The target is a NUDIX domain-containing protein from Cytophagales, a member of a family best known for hydrolysing nucleoside diphosphate compounds. No binding was measured for anything below; every structure and every effect is a computed prediction.

Target sequence: MMPREQKILPAVSAAIFNDQGHVLLQQRRDTGKWCIISGHVEFGETVEDAMLREIREEINTAAEIIRLIGVYSMPAFATYDHTDHRVQYITSYFEVKLLEVPDISFTNAETRAWRFFSPDALPADLDQVNPYWLVDALNKQSVFIR

Starting design, a 76-residue minibinder: NKNEIKKFYVALVVETKNGEQLQFSAIIEAPEGASEEEIAKKAREKISKRYKKESPERYEKLMSAKRERVIYVIVN

This is the structural model for those sequences.
């Protein structure tokens, strides 16, 4: 019996804050759970290119990368099992500011809703989010390896 | 100054009996020198009170959780 193929792929994700210090989350249509915006790095892109492209594709909004929060690779939160292979992501995680007010009514097949949440009132059911994600984003003076 | 009252962002990360992972959060006030146990206690109390009213289902998941981990940062 052959073992399942294992892959390691680069990804990006972002913590996006508004002027009130609330963070933007995406509600998935398939699970109803909330997550931070993320995506694959495509061949030929830098991680910054990928991050800005994902924001444009998902939110249709111009954005500025403020800083690198960290690099996340912890297998427990970054591994996806497929029928014939497994993928672990190495993620460059950024703090991002939107340069315009997003149209949160922007609809697509994968996203049910976008919403800014106070850190004091986050939804409990987050989808495969590294548990350090917001602590690290709020710790403005450091870069984290997780 | 360890006695100065600070705001803490606190995440309670729990695993339910069914293996589901949930994250609960709150901002609480405590002395800068407060122990993790004191910070977690305050956060759990605030979170419990909120969810008992807003979502009895999530309240029960928190109260019956198999594992709980506390992560926090001072946000002042």
């Amino acid at each position: 019996m052959m073992p399942r193929e294992q892959k390691i792929l680069p990804a990006v994700s972002a913590a996006i804050f508004n002027d009130q210090g609330h963070v933007l989350l995406q509600q998935r249509r398939d699970t109803g759970k909330w997550c931070i915006i993320s995506g694959h790095v495509e061949f030929g892109e830098t991680v910054e290119d990928a991050m800005l492209r994902e924001i444009r594709e998902e939110i249709n909004t111009a954005a500025e990368i403020i800083r690198l929060i960290g690099v996340y690779s912890m297998p427990a939160f970054a591994t996806y099992d497929h029928t014939d292979h497994r993928v672990q992501y190495i993620t460059s995680y950024f703090e991002v500011k939107l340069l315009e007010v997003p149209d949160i009514s922007f609809t697509n097949a994968e996203t049910r809703a976008w919403r800014f949440f106070s850190p004091d009132a986050l939804p409990a059911d987050l989808d495969q989010v590294n548990p350090y994600w917001l602590v690290d984003a709020l710790n403005k003076q450091s870069v984290f390896i997780r | 100054n360890k006695n100065e009252i600070k705001k803490f962002y606190v995440a309670l990360v729990v695993e339910t009996k069914n293996g589901e992972q949930l994250q609960f959060s709150a901002i609480i006030e405590a002395p800068e020198g407060a122990s993790e146990e004191e910070i977690a206690k305050k956060a759990r109390e605030k979170i419990s009170k909120r969810y008992k009213k807003e979502s009895p289902e999530r309240y029960e998941k928190l109260m019956s959780a198999k594992r709980e981990r506390v992560i926090y940062v001072i946000v002042n």

The starting design was modelled as three strands and two helices, set against the stretch of the target running from Pro119 to Asn139, with Phe77 at one edge. That surface is mostly non-polar, but it carries two acidic residues, Asp120 and Asp125.

On the binder's first strand, Tyr9 lay against the target's Pro119, Leu134, Val135 and Leu138, and Val13 met Pro131. On the second, Gln21 rested on Phe77, the Gln23 side chain hydrogen-bonded to the backbone of Val129, and Ile27 both touched Asp120 and bonded to it through its own backbone. From the helices, Lys46 formed a salt bridge with Asp120, Arg50 covered Ala121, and Arg58 reached Ala124 and Asp125. Ile71, Val73 and Val75 lined the target's helical segment around Val135 and Leu138.

Each mutant below was built on the template, meaning the best design up to that point.

## S25E

Ser25, on the binder's second strand, made only light contact with the target's Pro119 and Leu122. The mutation replaced it with a longer, negatively charged glutamate. Against the target, the S25E form was predicted to perform far worse than the template, which stayed in place. Glu25 did lean on Leu122, more firmly than the serine had. The likely problem was a charge placed against a mainly non-polar patch.

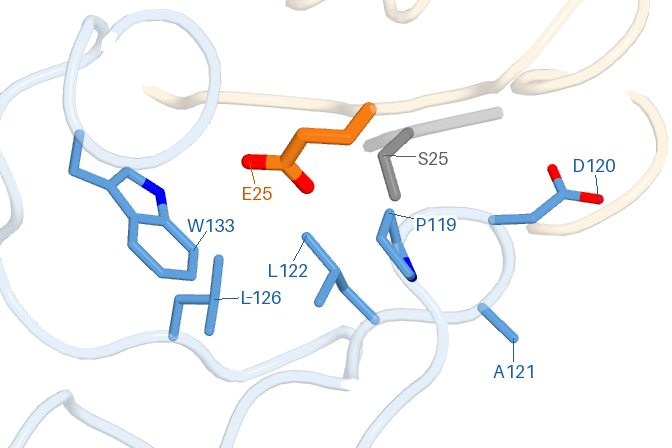
Close-up of S25E, with the old side chain in gray, the new one in orange and target residues Pro119, Asp120, Ala121, Leu122, Leu126 and Trp133 in blue. Dashes in these pictures mark polar contacts in a single prediction; some don't hold up in repeat predictions, and the text doesn't count them.

## L22W

Leu22 sat on the second strand but had no lasting contact with the target. The mutation exchanged it for the much larger tryptophan. Consider L22W: relative to the template, the predicted affinity of this binder for the target was neither raised nor lowered to any clear degree. The template was kept. Trp22 found no lasting contact either, which probably explains the small effect.

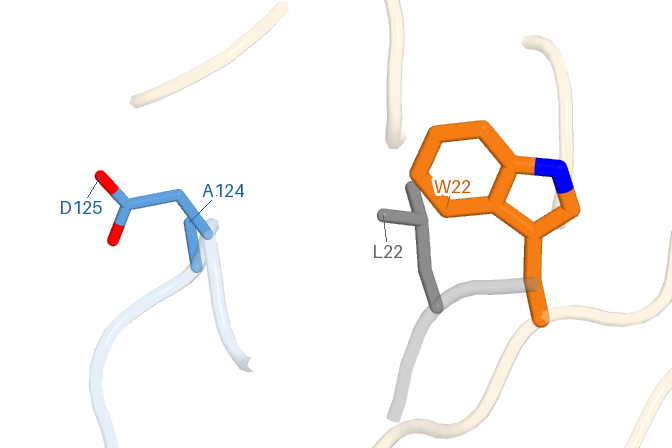
Close-up of L22W near target residues Ala124 and Asp125.

## K46P

Lys46, on the first helix, held a salt bridge with the target's Asp120. The mutation put proline there. Bottom line on K46P: poorer predicted binding, and the template was unchanged. Pro46 made no lasting contact, and the backbone hydrogen bond from the binder's Ile27 to Asp120 disappeared as well. Proline has no charge to offer Asp120 and fits poorly within a helix, so either effect could have contributed.

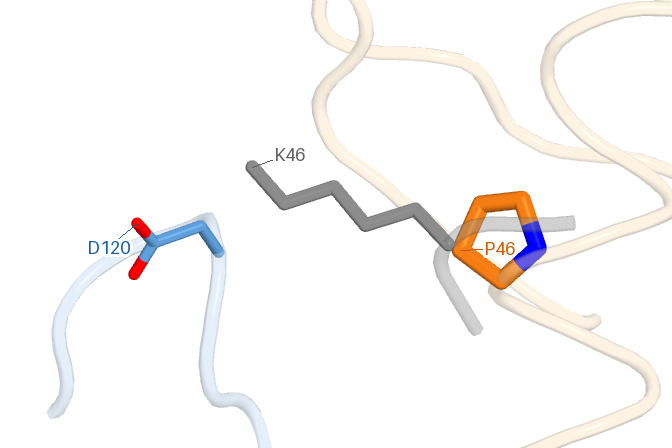
Close-up of K46P beside target residue Asp120.

## I71L

Ile71, on the third strand, touched the target's Pro131, Tyr132 and Val135. The mutation swapped it for leucine, equal in size but branched differently. With I71L, the binder likely ranked above the template, and it became the new template. Leu71 kept Pro131 and Tyr132 but no longer showed the contact with Val135. The contacts therefore don't explain the gain; a better fit of the leucine shape is only a possibility.

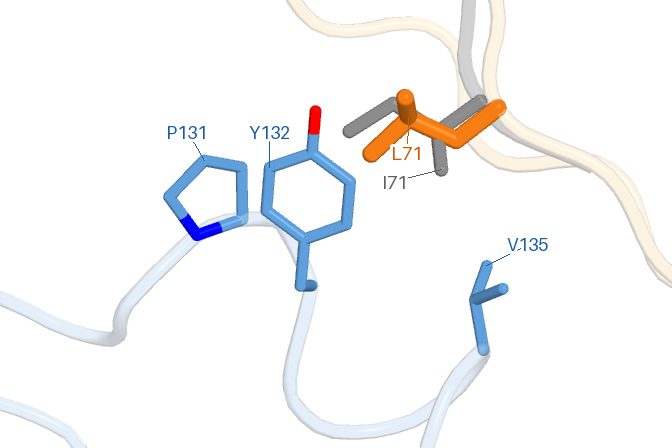
Close-up of I71L with target residues Pro131, Tyr132 and Val135.

## F24E

Phe24, on the second strand, had no lasting contact with the target. The mutation replaced its aromatic ring with a charged glutamate. Against the target, the F24E variant was predicted to perform worse than the template, which was retained. Glu24 made no lasting contact, but its neighbours changed. Arg50 turned to Asp120, gaining a salt bridge and a hydrogen bond to its backbone while losing Ala121 and the backbone of Leu122. Tyr51 lost Ala124. Charge in place of a non-polar ring probably disturbed this part of the binder.

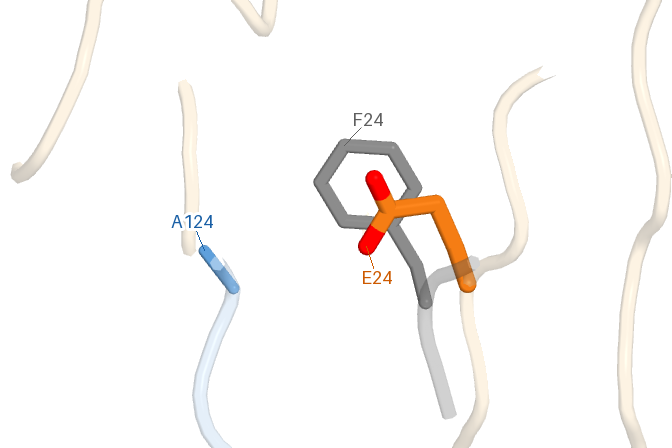
Close-up of F24E near target residue Ala124.

## Q21M, R50I, R58Y, V73H

This mutant carried four mutations. Gln21 had brushed Pro131. Arg50 had covered Ala121 and hydrogen-bonded to the backbone of Leu122. Arg58 had rested on Ala124 and Asp125, with a salt bridge to the latter, and Val73 had met Val135 and Asn139. Against the target, the Q21M, R50I, R58Y, V73H form was predicted to perform far worse than the template, so none of it was carried forward. The model gave no trustworthy placement for this mutant, so its new contacts can't be described, nor the drop assigned to any one mutation.

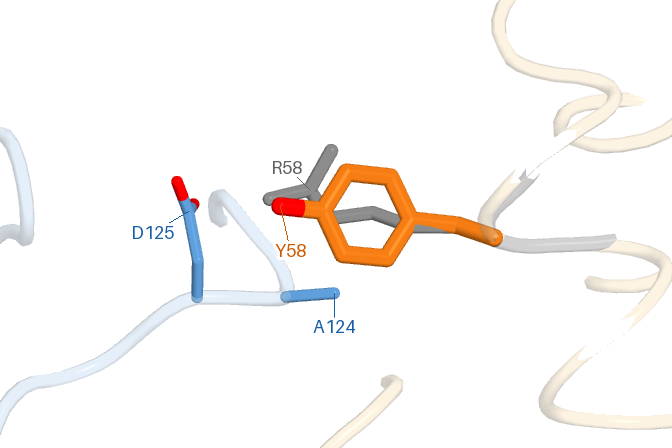
Close-up of R58Y, laid onto the earlier design's pose, with target residues Ala124 and Asp125.

## Y9V, A26G, R58V, R69V

Tyr9 had spanned Pro119, Leu134, Val135 and Leu138. Ala26 had grazed Pro119 and Asp120, Arg58 had met Ala124 and Asp125, and Arg69 had lightly touched Tyr132. Consider Y9V, A26G, R58V, R69V together: relative to the template, predicted affinity was neither clearly raised nor clearly lowered, and the template stood. Val9 lost only Val135, Gly26 behaved like the alanine, and Val58 kept Ala124 but gave up the salt bridge with Asp125. Val69 made no lasting contact, while the binder's Ser25 settled against Leu122. The non-polar contacts that remained may have been enough.

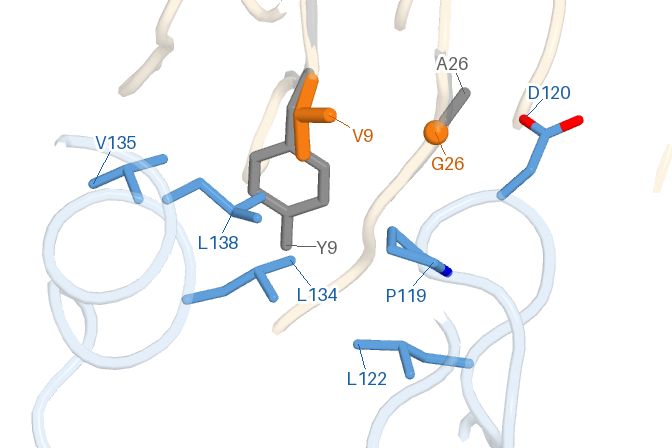
Close-up of Y9V and A26G with target residues Pro119, Asp120, Leu122, Leu134, Val135 and Leu138.

## A26G

Here the second-strand mutation was tried alone. Ala26 had only grazed the target's Pro119 and Asp120. Bottom line on A26G: predicted binding about unaffected, with the template unchanged. Gly26 grazed the same two residues. Removing a single methyl group from such a light contact would be expected to matter little.

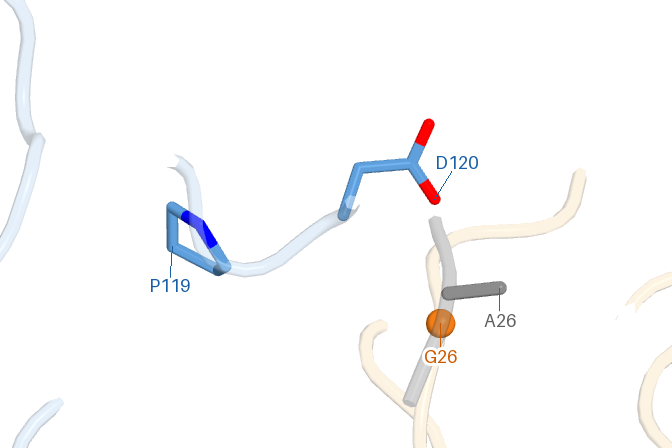
Close-up of A26G beside target residues Pro119 and Asp120.

## Y9H, F24M, A26I, R69K

Four mutations came together again. Tyr9 had its broad contact with Pro119, Leu134, Val135 and Leu138; Phe24 had no lasting contact; Ala26 grazed Pro119 and Asp120; and Arg69 grazed Tyr132. With Y9H, F24M, A26I, R69K, the binder likely ranked far below the template, which was kept. His9 lost Val135, Met24 still made no lasting contact, Ile26 touched only Asp120, and Lys69 gained a hydrogen bond to Tyr132. Elsewhere, Arg50 gained a bond to the backbone of Asp120, but Lys46 lost its salt bridge there and Tyr51 lost Ala124. The lost charge pair may have contributed; the responsible mutation can't be singled out.

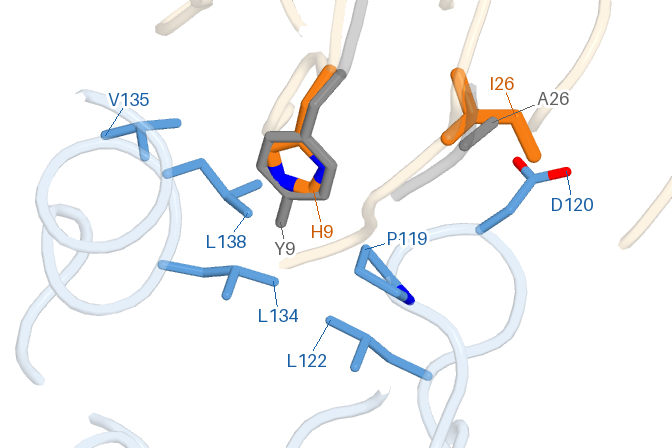
Close-up of Y9H and A26I with target residues Pro119, Asp120, Leu122, Leu134, Val135 and Leu138.

## R58V

Arg58, on the second helix, rested on the target's Ala124 and Asp125 and formed a salt bridge with Asp125. This mutation, alone here, put a short non-polar valine in its place. Against the target, the R58V variant was predicted to perform about on par with the template, which stayed. Val58 kept Ala124 and lost Asp125, while Ser25 settled against Leu122. The salt bridge apparently contributed little overall, perhaps because valine suits Ala124 well enough to compensate.

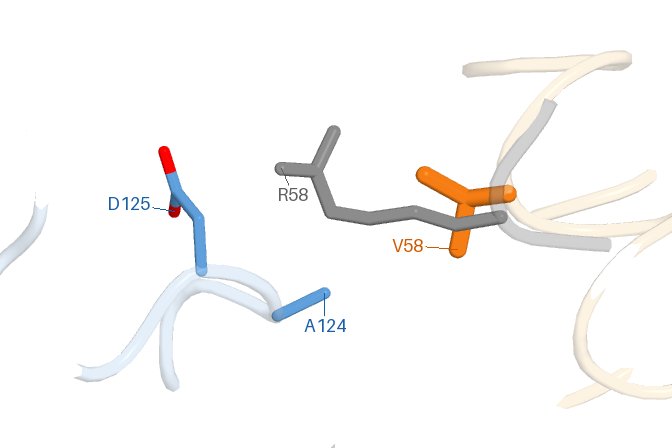
Close-up of R58V with target residues Ala124 and Asp125.

## F24L, A26G, Y51W, R58V

Phe24 had no lasting target contact, Ala26 grazed Pro119 and Asp120, Tyr51 on the first helix lay against Ala124, and Arg58 held Ala124 and Asp125. Against the target, the F24L, A26G, Y51W, R58V form was predicted to perform better than the template, and all four mutations were carried forward. Leu24, Trp51 and Val58 now all met Ala124, while Gln23 lost a hydrogen bond to Trp133. Since A26G and R58V had each been about neutral alone, the gain points toward F24L, Y51W or the combination, perhaps through fuller non-polar cover of Ala124.

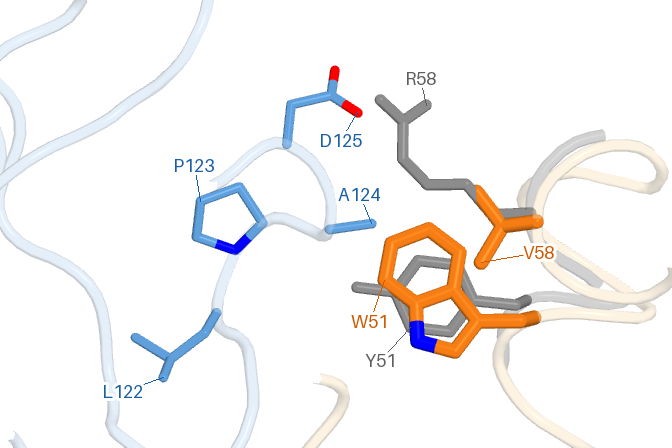
Close-up of Y51W and R58V with target residues Leu122, Pro123, Ala124 and Asp125.

## V73T

Val73, on the third strand, touched the target's Val135, Leu138 and Asn139. The mutation introduced threonine, similar in size but with a hydroxyl group. Consider V73T: relative to the template, predicted affinity was neither raised nor lowered appreciably, and the template was kept. Thr73 held on to Val135 and Leu138 and lost Asn139. Its similar size probably preserved most of the contact.

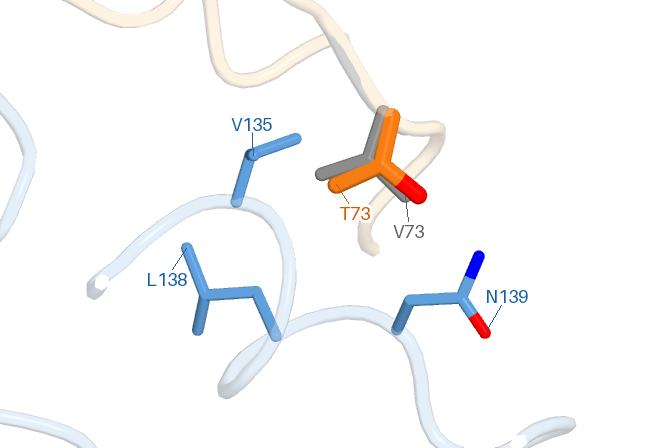
Close-up of V73T with target residues Val135, Leu138 and Asn139.

## V13R, S25L, R50L, R69L

Val13 had rested on Pro131, and Ser25 had lightly touched Pro119 and Leu122. Arg50 had covered Ala121 and bonded to the backbone of Leu122, and Arg69 had hydrogen-bonded to Tyr132. Bottom line on V13R, S25L, R50L, R69L: much poorer predicted binding, with the template unchanged. The modelled placement was too uncertain to read new contacts from. The mutant gave up the arginine hydrogen bonds at 50 and 69, a possible factor, but the four changes can't be separated.

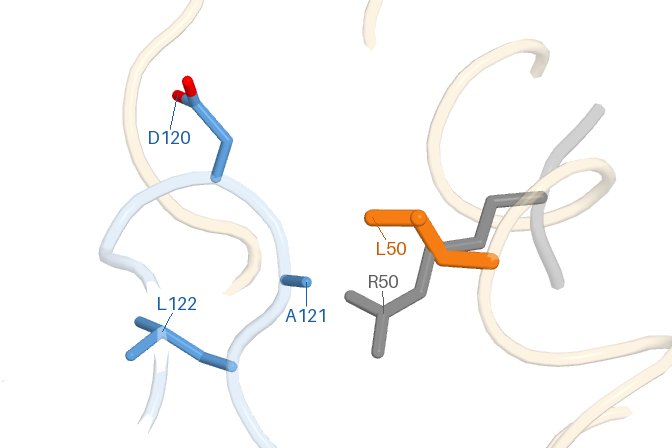
Close-up of R50L with target residues Asp120, Ala121 and Leu122.

## Q21I, L24M, G26A, K46F

Gln21 had rested on Phe77, Leu24 on Ala124, and Gly26 lightly on Pro119 and Asp120, while Lys46 held its salt bridge with Asp120. With Q21I, L24M, G26A, K46F, the binder likely ranked below the template, which remained. Ile21 and Met24 lost their contacts, and Ala26 grazed only Asp120. Phe46 lay against Asp120 without a charge to pair with it, and Ile27 lost its backbone bond there. New hydrogen bonds from Gln23 to Trp133 and from Ser25 to the backbone of Pro119, plus contact between Ser25 and Leu122, did not make up the difference. The missing lysine charge is a plausible but unisolated cause.

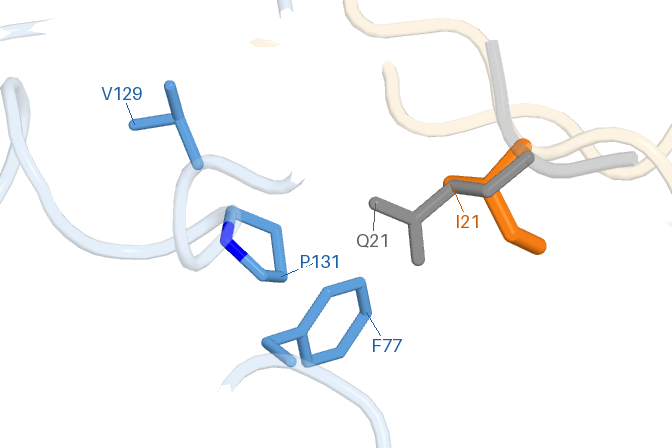
Close-up of Q21I with target residues Phe77, Val129 and Pro131.

## I27N, R50F, W51F, L71F

Ile27 had touched Asp120 and bonded to it through its backbone. Arg50 had held Ala121 and the backbone of Leu122, Trp51 had covered Ala124, and Leu71 had met Pro131, Tyr132 and Val135. Against the target, the I27N, R50F, W51F, L71F variant was predicted to perform far worse than the template, and was not carried forward. The whole binder shifted. Asn27 bonded to the backbones of Pro119 and Leu122, Phe50 met Ala124, Phe51 met Asp125, and Phe71 reached Phe77 but lost Val135. Lys7 picked up Asp120, while Tyr9 gave up Pro119, Val135 and Leu138 for Leu126. Added aromatic bulk may have forced the shift, though no single mutation can be blamed.

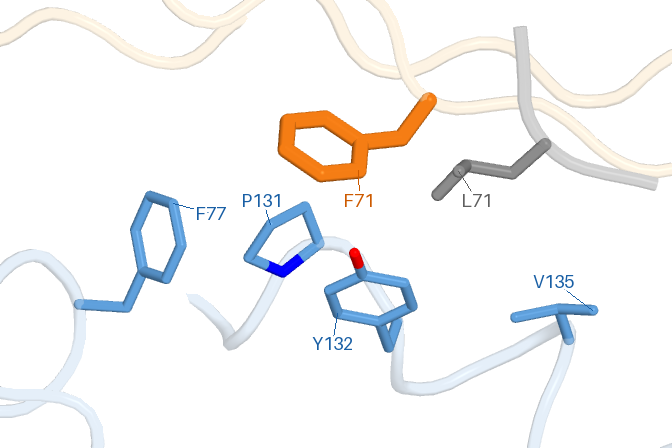
Close-up of L71F with target residues Phe77, Pro131, Tyr132 and Val135.

## Q21H, Q23R, I27T, K46R

Gln21 had rested on Phe77. Gln23 had touched Leu126 and Pro131 and bonded to the backbone of Val129. Ile27 had its contact and backbone bond with Asp120, and Lys46 its salt bridge there. Against the target, the Q21H, Q23R, I27T, K46R form was predicted to perform worse than the template, which stayed in place. His21 left Phe77 and only brushed Asp125. Arg23 formed a salt bridge with Asp125 and bonded to the backbone of Leu126 instead of Val129. Thr27 kept its backbone bond and added another hydrogen bond to Asp120, and Arg46 kept the salt bridge. The losses at 21 and 23 may have outweighed the added polar contacts.

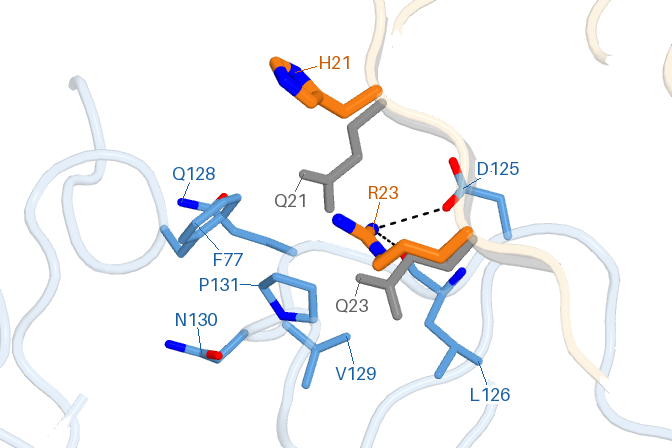
Close-up of Q23R and Q21H with target residues Phe77, Asp125, Leu126, Gln128, Val129, Asn130 and Pro131.

## Y9F, N18S, R50K, P56K

Tyr9 had spanned Pro119, Leu134, Val135 and Leu138, and Arg50 had held Ala121 and the backbone of Leu122. Asn18, in a loop, and Pro56, on the second helix, had no lasting target contact. Consider Y9F, N18S, R50K, P56K: relative to the template, predicted affinity was neither clearly raised nor clearly lowered, so the template stood. Phe9 kept every contact and added Leu122, while Lys50 only grazed Asp120, Ala121 and Leu122. Ser18 and Lys56 stayed clear of the target. The retained ring at 9 may have offset the weaker hold at 50.

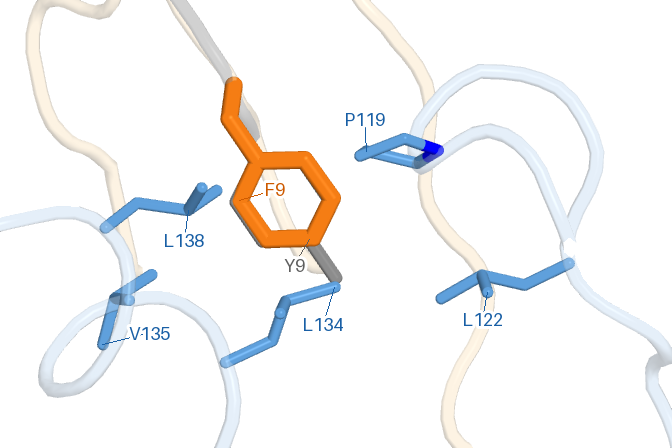
Close-up of Y9F with target residues Pro119, Leu122, Leu134, Val135 and Leu138.

## Y9L

Tyr9 again started from its contacts with Pro119, Leu134, Val135 and Leu138. This mutation, made alone, replaced the aromatic ring with leucine. Bottom line on Y9L: predicted binding about unaffected, and no change to the template. Leu9 lost Val135 but kept the other three. Gln23 gained a hydrogen bond to Trp133, and Ser25 one to the backbone of Pro119. A non-polar side chain appeared to be enough here, with or without a ring.

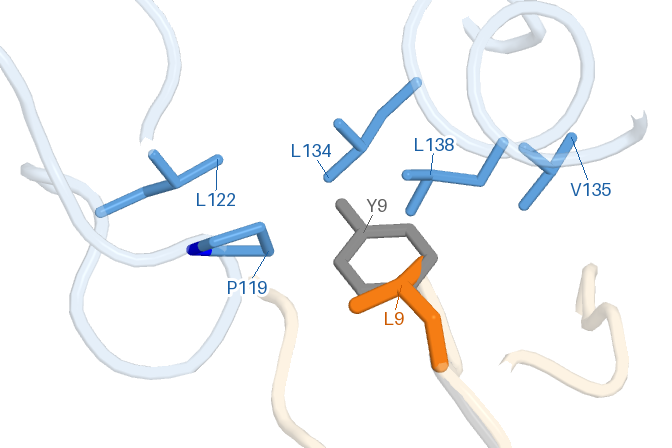
Close-up of Y9L with target residues Pro119, Leu122, Leu134, Val135 and Leu138.

## The final design

The best design overall was the template that had stood since F24L, A26G, Y51W and R58V were added to I71L. It was predicted to bind better than the starting design, with a confidently modelled interface.

Final sequence: NKNEIKKFYVALVVETKNGEQLQLSGIIEAPEGASEEEIAKKAREKISKRWKKESPEVYEKLMSAKRERVLYVIVN

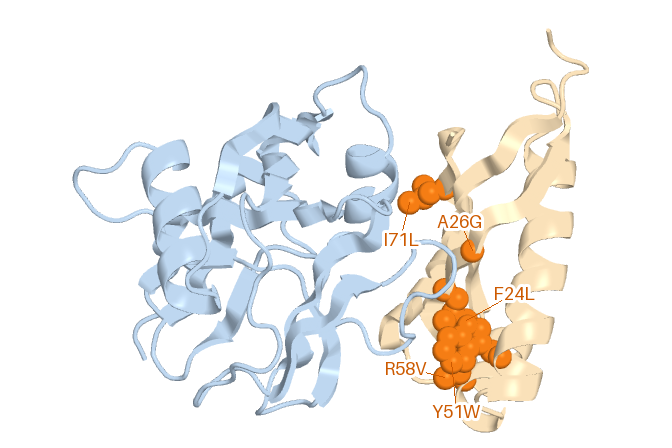
The whole final complex, with the target in pale blue, the binder in pale orange and the side chains that differ from the start as orange spheres.

## What this target wants from a binder

The predictions favored a mostly non-polar face with a few well-placed polar contacts. At binder position 9, a non-polar side chain is needed to cover Pro119, Leu134 and Leu138. Leucine did about as well as tyrosine there, and phenylalanine and valine were tolerated within combinations. At 71, leucine was favored over isoleucine; phenylalanine appeared only in a mutant that fell far. Position 73 accepted valine or threonine.

Around Ala124, the favored set was Leu24, Trp51 and Val58, though the separate shares of Leu24 and Trp51 remain unknown. Glutamate at 24 is best avoided.

Near Asp120, position 46 should carry a positive charge. Proline there was predicted to be worse, and phenylalanine was part of a losing combination. Arginine kept the salt bridge, but its mutant also did worse, so lysine remains the safer choice. At 50, arginine is favored; lysine was tolerated in a combination, while isoleucine, leucine and phenylalanine appeared only in mutants that fell far.

Keep position 25 small and uncharged, since glutamate alone was predicted to be far worse. Glutamines at 21 and 23 are worth keeping for Phe77 and the backbone of Val129, although their replacements were never tested alone. Finally, contact counts deserve caution: I71L was favored despite losing a contact, and R58V was about neutral despite losing a salt bridge.